The target was small ribosomal subunit protein uS11 from Holosporaceae.

Target sequence: MSKKKRVGVKKKSVHKSGKVYIKATSNNTIMTLVSNETKQVIAWCSPGVVNIKGSRKSTPYAAQTAANKLSEKMHEFGMVEVDIVLVGLGSGRDSAMKAIQGNGFRINSVEDRTSFPHNGCKLPRRPRV

Starting binder sequence: PNEEYMDKILEEMAEALEENPDALEDIEEMGEFILEILEEIEKEEGGKNARLLRRLRRLFRRKFRRILREARRRLQ

All structures and binding changes described here were predicted by computation, and none was measured.

The first mutant combined N20D and M30Y in the binder. Loop residue N20 had hydrogen-bonded to target K53, and M30, in helix 2, had packed against target I30, M31 and W44. The predicted effect on affinity was detrimental, and the starting design remained the current lead. D20 only grazed target K53, Y30 lost target M31, and binder D26 lost its hydrogen bond to target S46. The aromatic ring may have crowded this site.

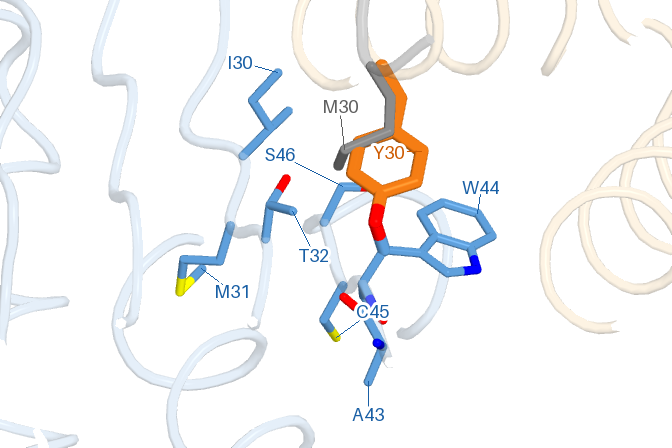
M30Y near target I30, M31, W44 and S46, with the old side chain in gray, the new one in orange and target residues in blue. Here and below, any dashes link polar atoms that lie close in one sampled model; some don't hold up in repeat predictions, and the text doesn't count them.

The next mutant carried I9F, M30F and F33D. In helix 1, I9 had rested on target V41, A43 and W44, while in helix 2, M30 had touched target I30, M31 and W44, and F33 had covered target Y21, K23, I30 and V87. The mutant was flagged for a large predicted loss of affinity. The binder shifted, F9 kept only target W44, F30 moved toward target S46 and V49, and D33 kept only target I30. Replacing a ring with a charge on a largely nonpolar surface was probably costly, although the added bulk at 9 and 30 may have contributed.

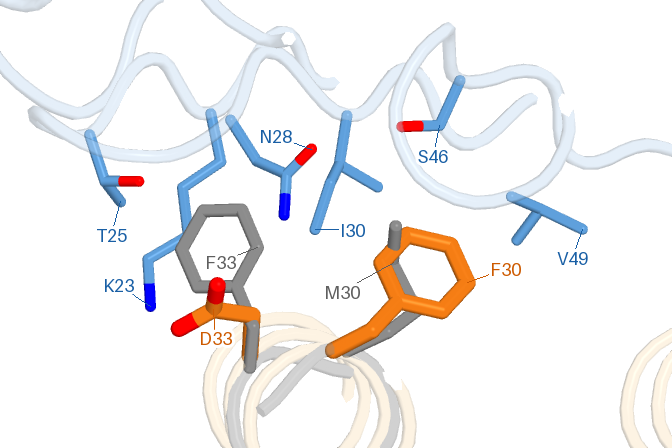
M30F and F33D near target K23, I30, S46 and V49, with the old binder laid onto the new pose.

I37A was paired with L56N. I37, in helix 2, had packed against target strand residues Y21 and T32, whereas L56, in helix 3, had scarcely reached target Q40. This variant was predicted to bind worse. A37 lost target T32 and N56 made no lasting contact, suggesting that alanine was too small for the space at 37.

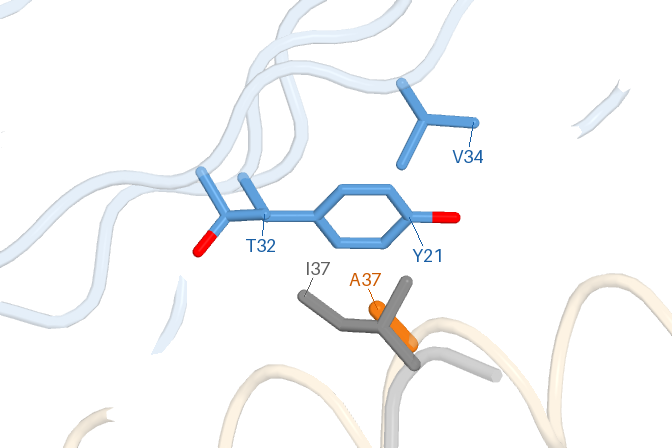
I37A near target Y21, T32 and V34.

I9V and N20D altered the residue lying on target V41, A43 and W44 and the hydrogen-bond partner of target K53, respectively. The predicted interface was better, and this mutant became the current lead. V9 packed against target V41, I42 and W44, and D20 formed a salt bridge with target K53. A compact side chain against the strand and a charge opposite the lysine could both have helped. N20D had made no such bridge alongside M30Y, so its value probably depended on context.

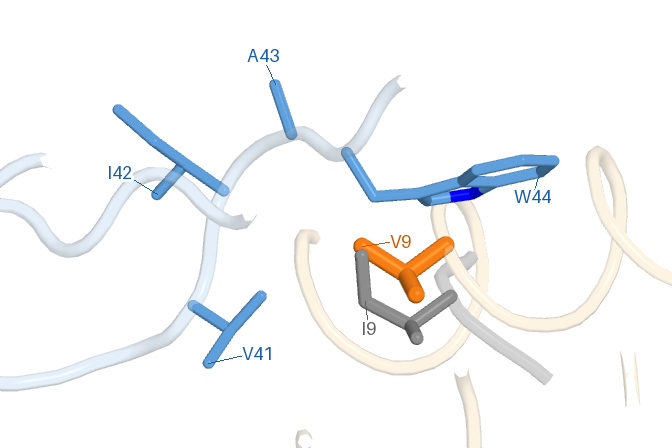
I9V near target V41, I42, A43 and W44.

E36M, E45S and L53F were introduced next. E36, in helix 2, had touched target F116, loop residue E45 had formed a salt bridge with target K39, and L53, in helix 3, had brushed the same lysine. Relative to the current lead, the mutations seemed to leave predicted complex formation unaffected, and they were not retained. M36 and S45 had no steady contacts, but F53 and binder I41 packed against target K39, perhaps offsetting the losses.

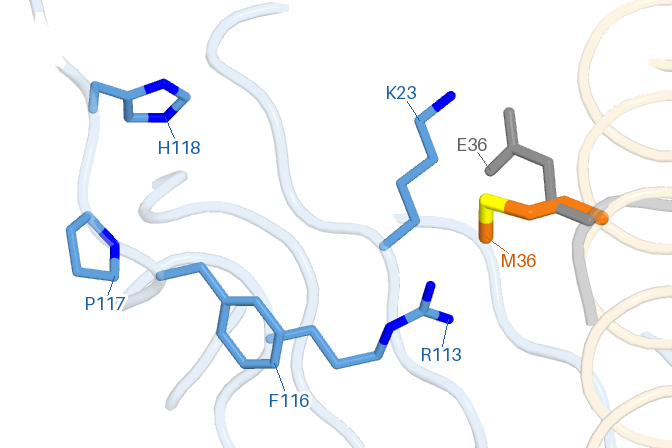
E36M near target K23, R113 and F116.

Another mutant combined E12L, D26W and E39T. E12, in helix 1, had lain on target W44 and paired with target K73. D26, in helix 2, had hydrogen-bonded to target N28 and S46 and paired with target K57, while E39 had no steady contact. The expected effect on affinity was strongly detrimental. L12 kept target W44, W26 spread over target W44, S46, G48 and V49, and T39 stayed off the interface. The added packing apparently could not replace the lost salt bridges and hydrogen bonds.

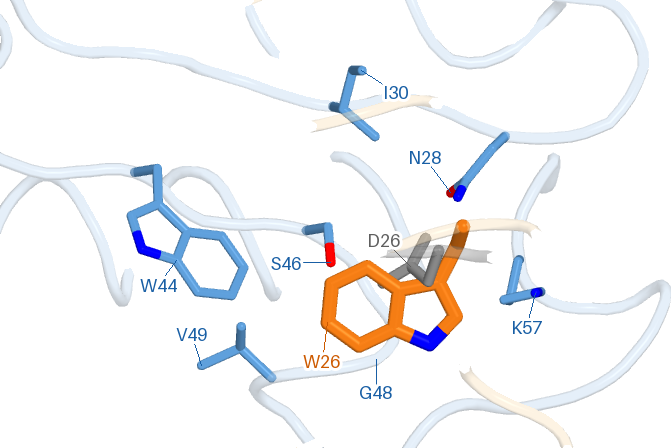
D26W near target N28, W44, S46 and K57.

E12T, I34R and Q76E followed. E12 had engaged target W44 and K73, I34 in helix 2 had packed against target V41, and the terminal Q76 had made no lasting contact. A large predicted loss of affinity was flagged. T12 kept target W44 without the salt bridge, R34 still touched target V41, and E76 remained free. Binder V9 also lost target V41. A positive charge at a nonpolar site on this lysine-rich target was a plausible cause, as was the shorter side chain at 12.

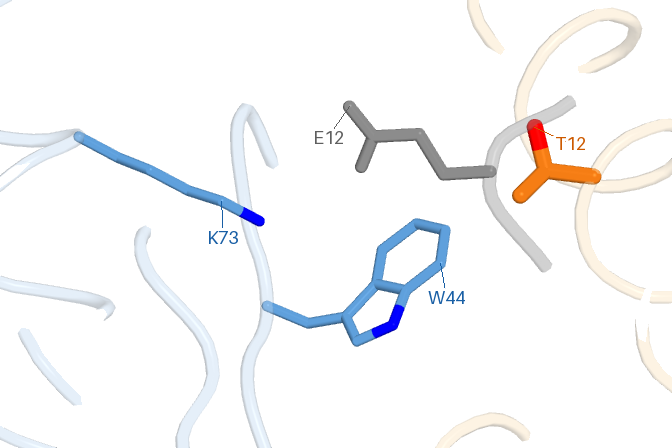
E12T near target W44 and K73.

F33L was tested with L53I. In the current lead, F33 spanned target Y21, K23, I30, T32 and V87, and L53 lay at the edge of target K39. The variant was computed to bind worse. L33 reached only target K23 and I30, I53 had no steady contact, and binder E45 lost target K39. Leucine probably covered too little of the strand surface.

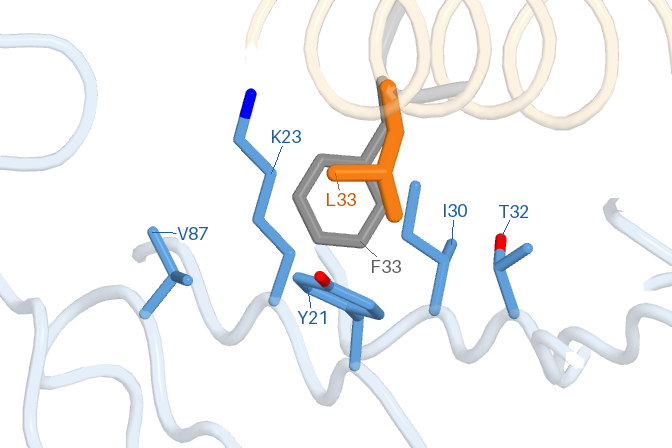
F33L near target Y21, K23, I30, T32 and V87.

E12Q and K43R changed the partner of target W44 and K73 and a helix 2 residue with no steady contact. The predicted interface was about equal to that of the current lead, which was kept. Q12 still packed against target W44 and hydrogen-bonded to both it and target K73, while R43 just reached target H118. A long, neutral polar side chain thus appeared able to stand in for glutamate at 12.

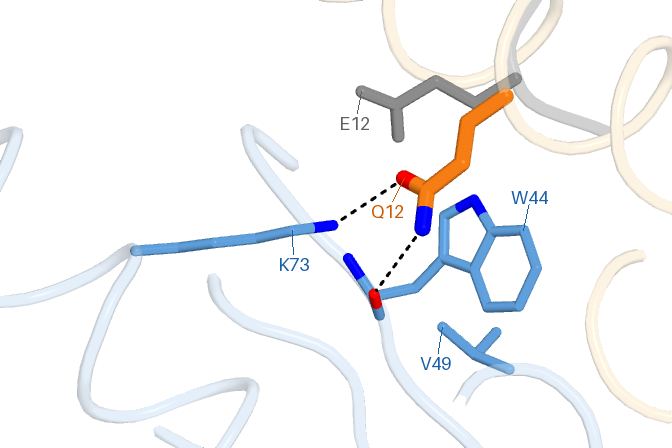
E12Q near target W44 and K73.

The next mutant carried V9I, E29A and I34V. V9 had touched target V41, I42 and W44. In helix 2, E29 had hydrogen-bonded to target N28 and rested on target I30, and I34 had touched target V41. The mutations were predicted to disfavor complex formation. I9 exchanged target V41 for A43, A29 and V34 barely reached the target, and the salt bridges to target K73 and K39 disappeared. Shortening two helix 2 side chains may have loosened the fit.

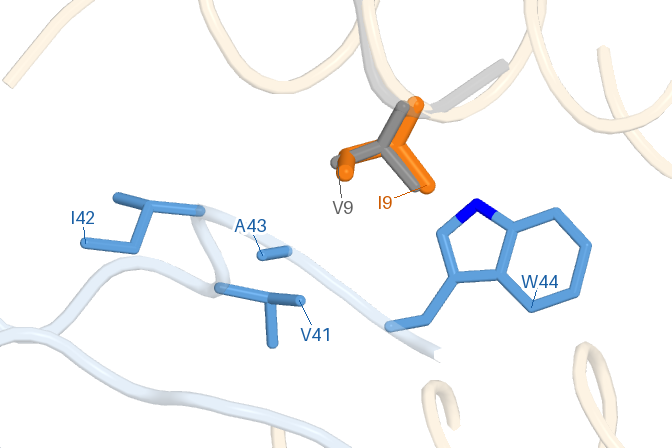
V9I near target V41, I42, A43 and W44.

E12Q was then combined with I37V, altering the contacts with target W44 and K73 and with target Y21 and T32, respectively. No effect on affinity was expected, and the current lead was unchanged. Q12 kept target W44, V37 kept target Y21, and binder E36 gained a salt bridge with target K23. Valine seemed to preserve enough bulk at 37.

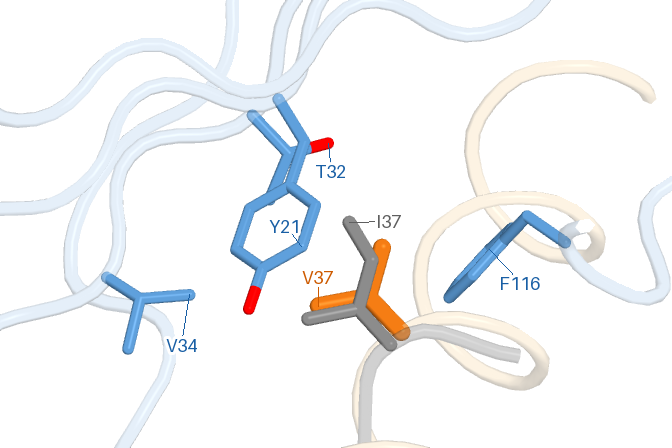
I37V near target Y21, T32 and V34.

Y5F, D26L and I27V were made together. Y5, in helix 1, had hydrogen-bonded to target H15 and packed against target H15, I42 and F77. D26 had bonded to target N28, S46 and K57, and its neighbor I27 had touched target W44. The flag was for a large predicted loss of affinity. F5 lost target H15, L26 packed against target N28, S46 and G48 without polar bonds, and V27 lost contact. As with D26W, removing the carboxylate was a likely cause, though the missing tyrosine hydroxyl may also have mattered.

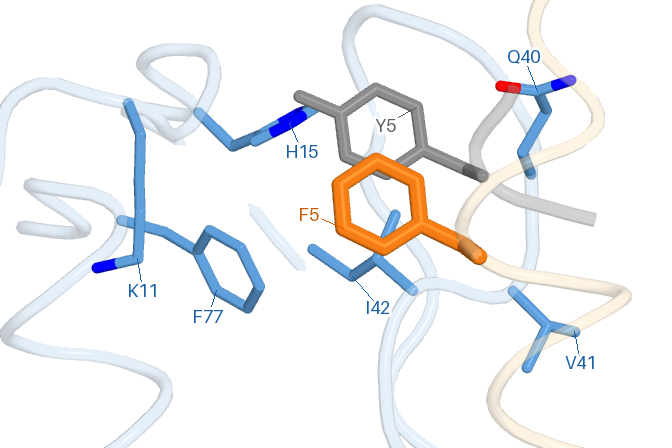
Y5F near target H15, I42 and F77.

A further mutant carried E28D, E40S and L53G. In helix 2, E28 had no steady contact and E40 had paired with target R113, while L53 had grazed target K39. The variant was predicted to bind worse. S40 retained a hydrogen bond to target R113, D28 and G53 made no lasting contacts, and binder E45 lost its salt bridge with target K39. Weaker charge pairing, or destabilization of helix 3 by glycine, could explain the result.

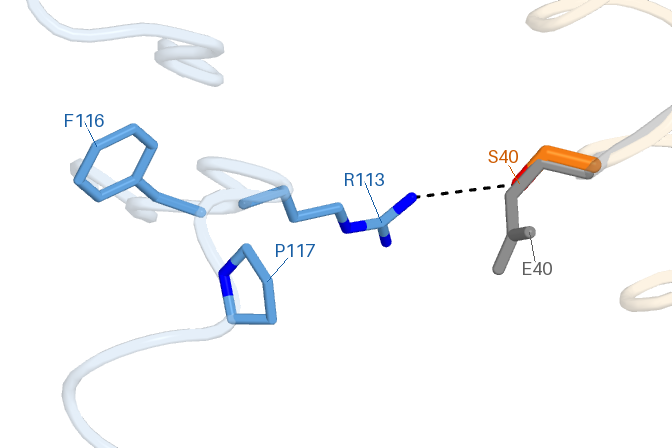
E40S near target R113, F116 and P117.

K8R, M30D and I37V were examined next. K8, in helix 1, had no steady contact, M30 had packed against target I30 and W44, and I37 against target Y21 and T32. The computed interface was better, and this mutant became the current lead. D30 hydrogen-bonded to target W44 and S46 while still packing against the tryptophan. Binder D26 gave up its hydrogen bonds to target N28 and S46 but gained a salt bridge with target K53. V37 kept both partners, and R8 sat near the like charge of target K11. The polar bonds of D30 were the most plausible source of the gain, although no mutant isolated them.

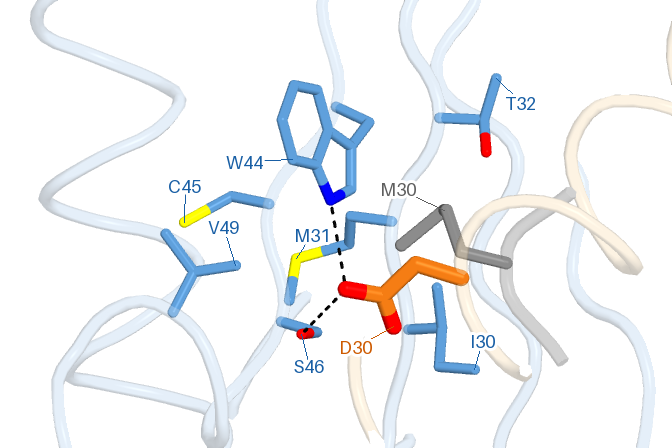
M30D near target I30, W44 and S46.

F33L, K43I and L53F were applied to this new lead, in which F33 covered target Y21, K23, I30, T32 and F116, K43 had no steady contact, and L53 touched target K39. They were predicted to strongly disfavor complex formation. The binder shifted, L33 touched only target K23, N28 and I30, and binder D26 lost target K53. I43 grazed target R113, and F53 kept target K39. Since L53F had been tolerated earlier, loss of the ring at 33 was the likelier cause.

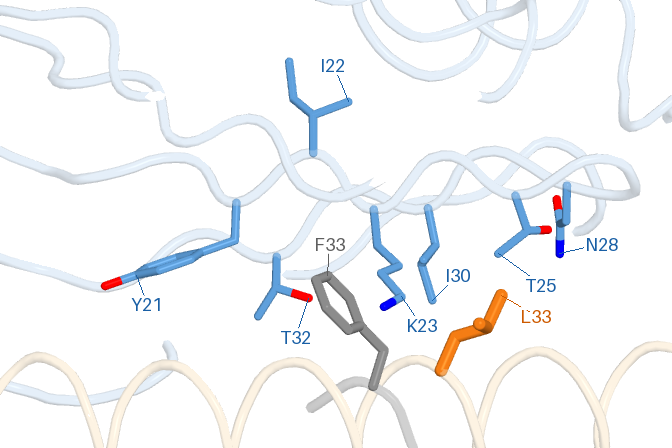
F33L near target Y21, K23, I30 and T32.

Another mutant combined I27F, F33M and K43R. I27 had only skimmed target W44 and V49, F33 had covered the patch around target Y21 and I30, and K43 had been free. The predicted effect on affinity was detrimental. F27 packed against target W44 and G48 and R43 stayed free, but M33 held only target K23 and I30, and binder D26 again lost target K53. A flexible chain, like leucine, appeared to be a poor substitute for the flat ring.

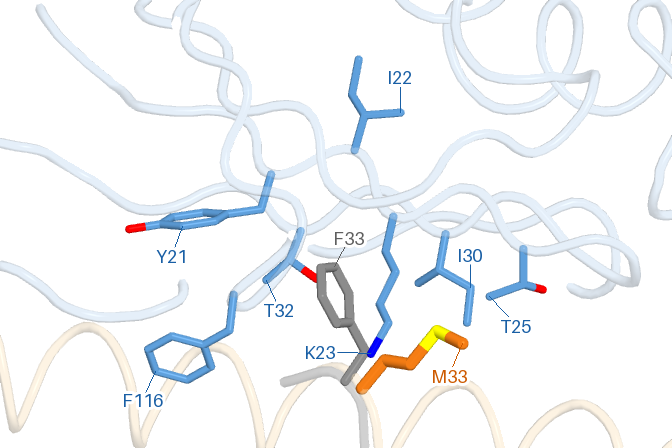
F33M near target Y21, K23, I30, T32 and F116.

R8K, D20Q and D26E were tested together. R8 had been close to target K11, D20 had paired with target K53, and D26 had touched target G48 and paired with target K53 and K57. The mutant was flagged for a predicted loss of affinity. K8 lay near another like charge, target K12, while Q20 hydrogen-bonded to target N51 and E26 paired only with target K57. Losing both salt bridges to target K53 probably accounted for the decline.

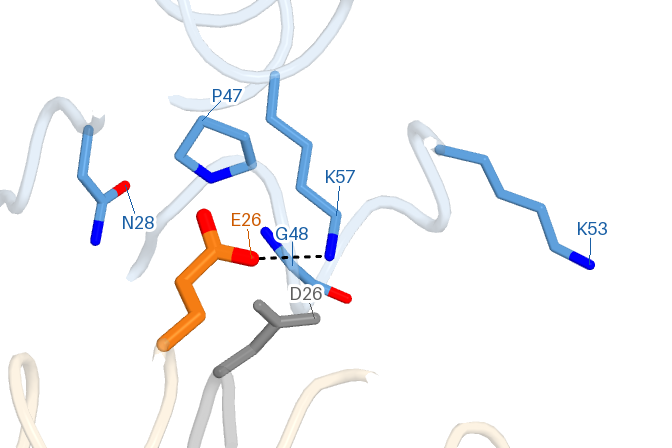
D26E near target G48, K53 and K57.

V9I, E40D and E45L changed residues that had packed against target I42 and W44, target F116 and target K39, respectively. The variant was expected to bind worse. I9 added target V41, D40 added bonds to target Y21 and R113, and L45 kept target K39. Binder E44 lost its salt bridge with target R113 and binder Y5 its hydrogen bond to target S13, but the contacts overall did not clearly explain the result.

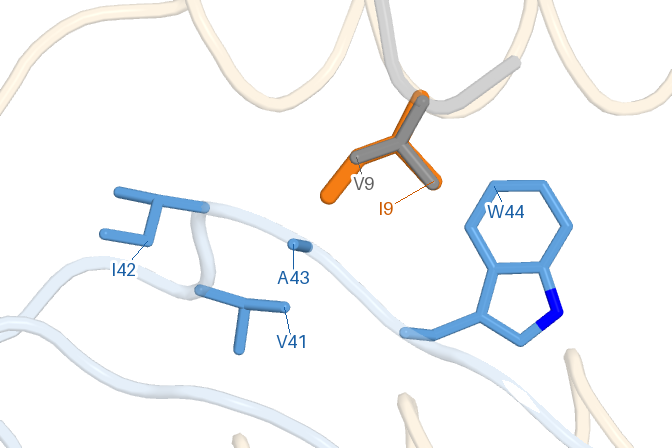
V9I near target V41, I42, A43 and W44.

A23Q was paired with E44D. Loop residue A23 had barely reached target K53, and E44, in helix 2, had formed a salt bridge with target R113. The predicted interface was worse than that of the current lead. Q23 hydrogen-bonded to target K57, but D44 had no steady contact, and binder V9 moved from target I42 and W44 to A43. Aspartate was probably too short to reach the arginine.

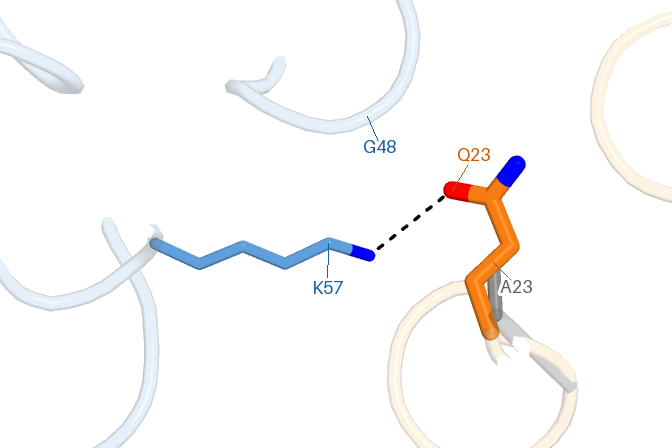
A23Q near target G48 and K57, with the old binder laid onto the new pose.

The best design overall was the lead obtained with K8R, M30D and I37V, which also carried I9V and N20D. It was predicted to bind far better than the starting design, and its interface was modelled with confidence.

Final binder sequence: PNEEYMDRVLEEMAEALEEDPDALEDIEEDGEFILEVLEEIEKEEGGKNARLLRRLRRLFRRKFRRILREARRRLQ

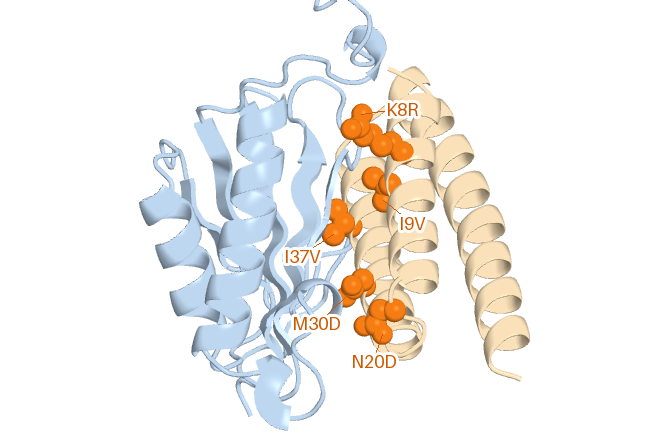
The final complex, with the target in pale blue, the binder in pale orange and side chains that differ from the start as orange spheres.

Because every mutant carried several mutations, the preferences at individual positions were inferred. The predictions favored a binder that laid nonpolar side chains across the target's strands: phenylalanine at 33 over target Y21, K23, I30 and T32, valine at 9 against target I42 and W44, isoleucine at 34 against target V41, and valine or isoleucine at 37. Around this core they favored polar partners, with aspartate at 30 for target W44 and S46, aspartates at 20 and 26 for target K53 and K57, and glutamate at 44 for target R113. Tyrosine suited position 5, opposite target H15, and either glutamate or glutamine suited position 12, beside target W44 and K73. The predictions argued against replacing the ring at 33, placing aromatic residues at 9 or 30, making 26 hydrophobic, putting a positive charge at 34, or trimming 29 or 37 to alanine.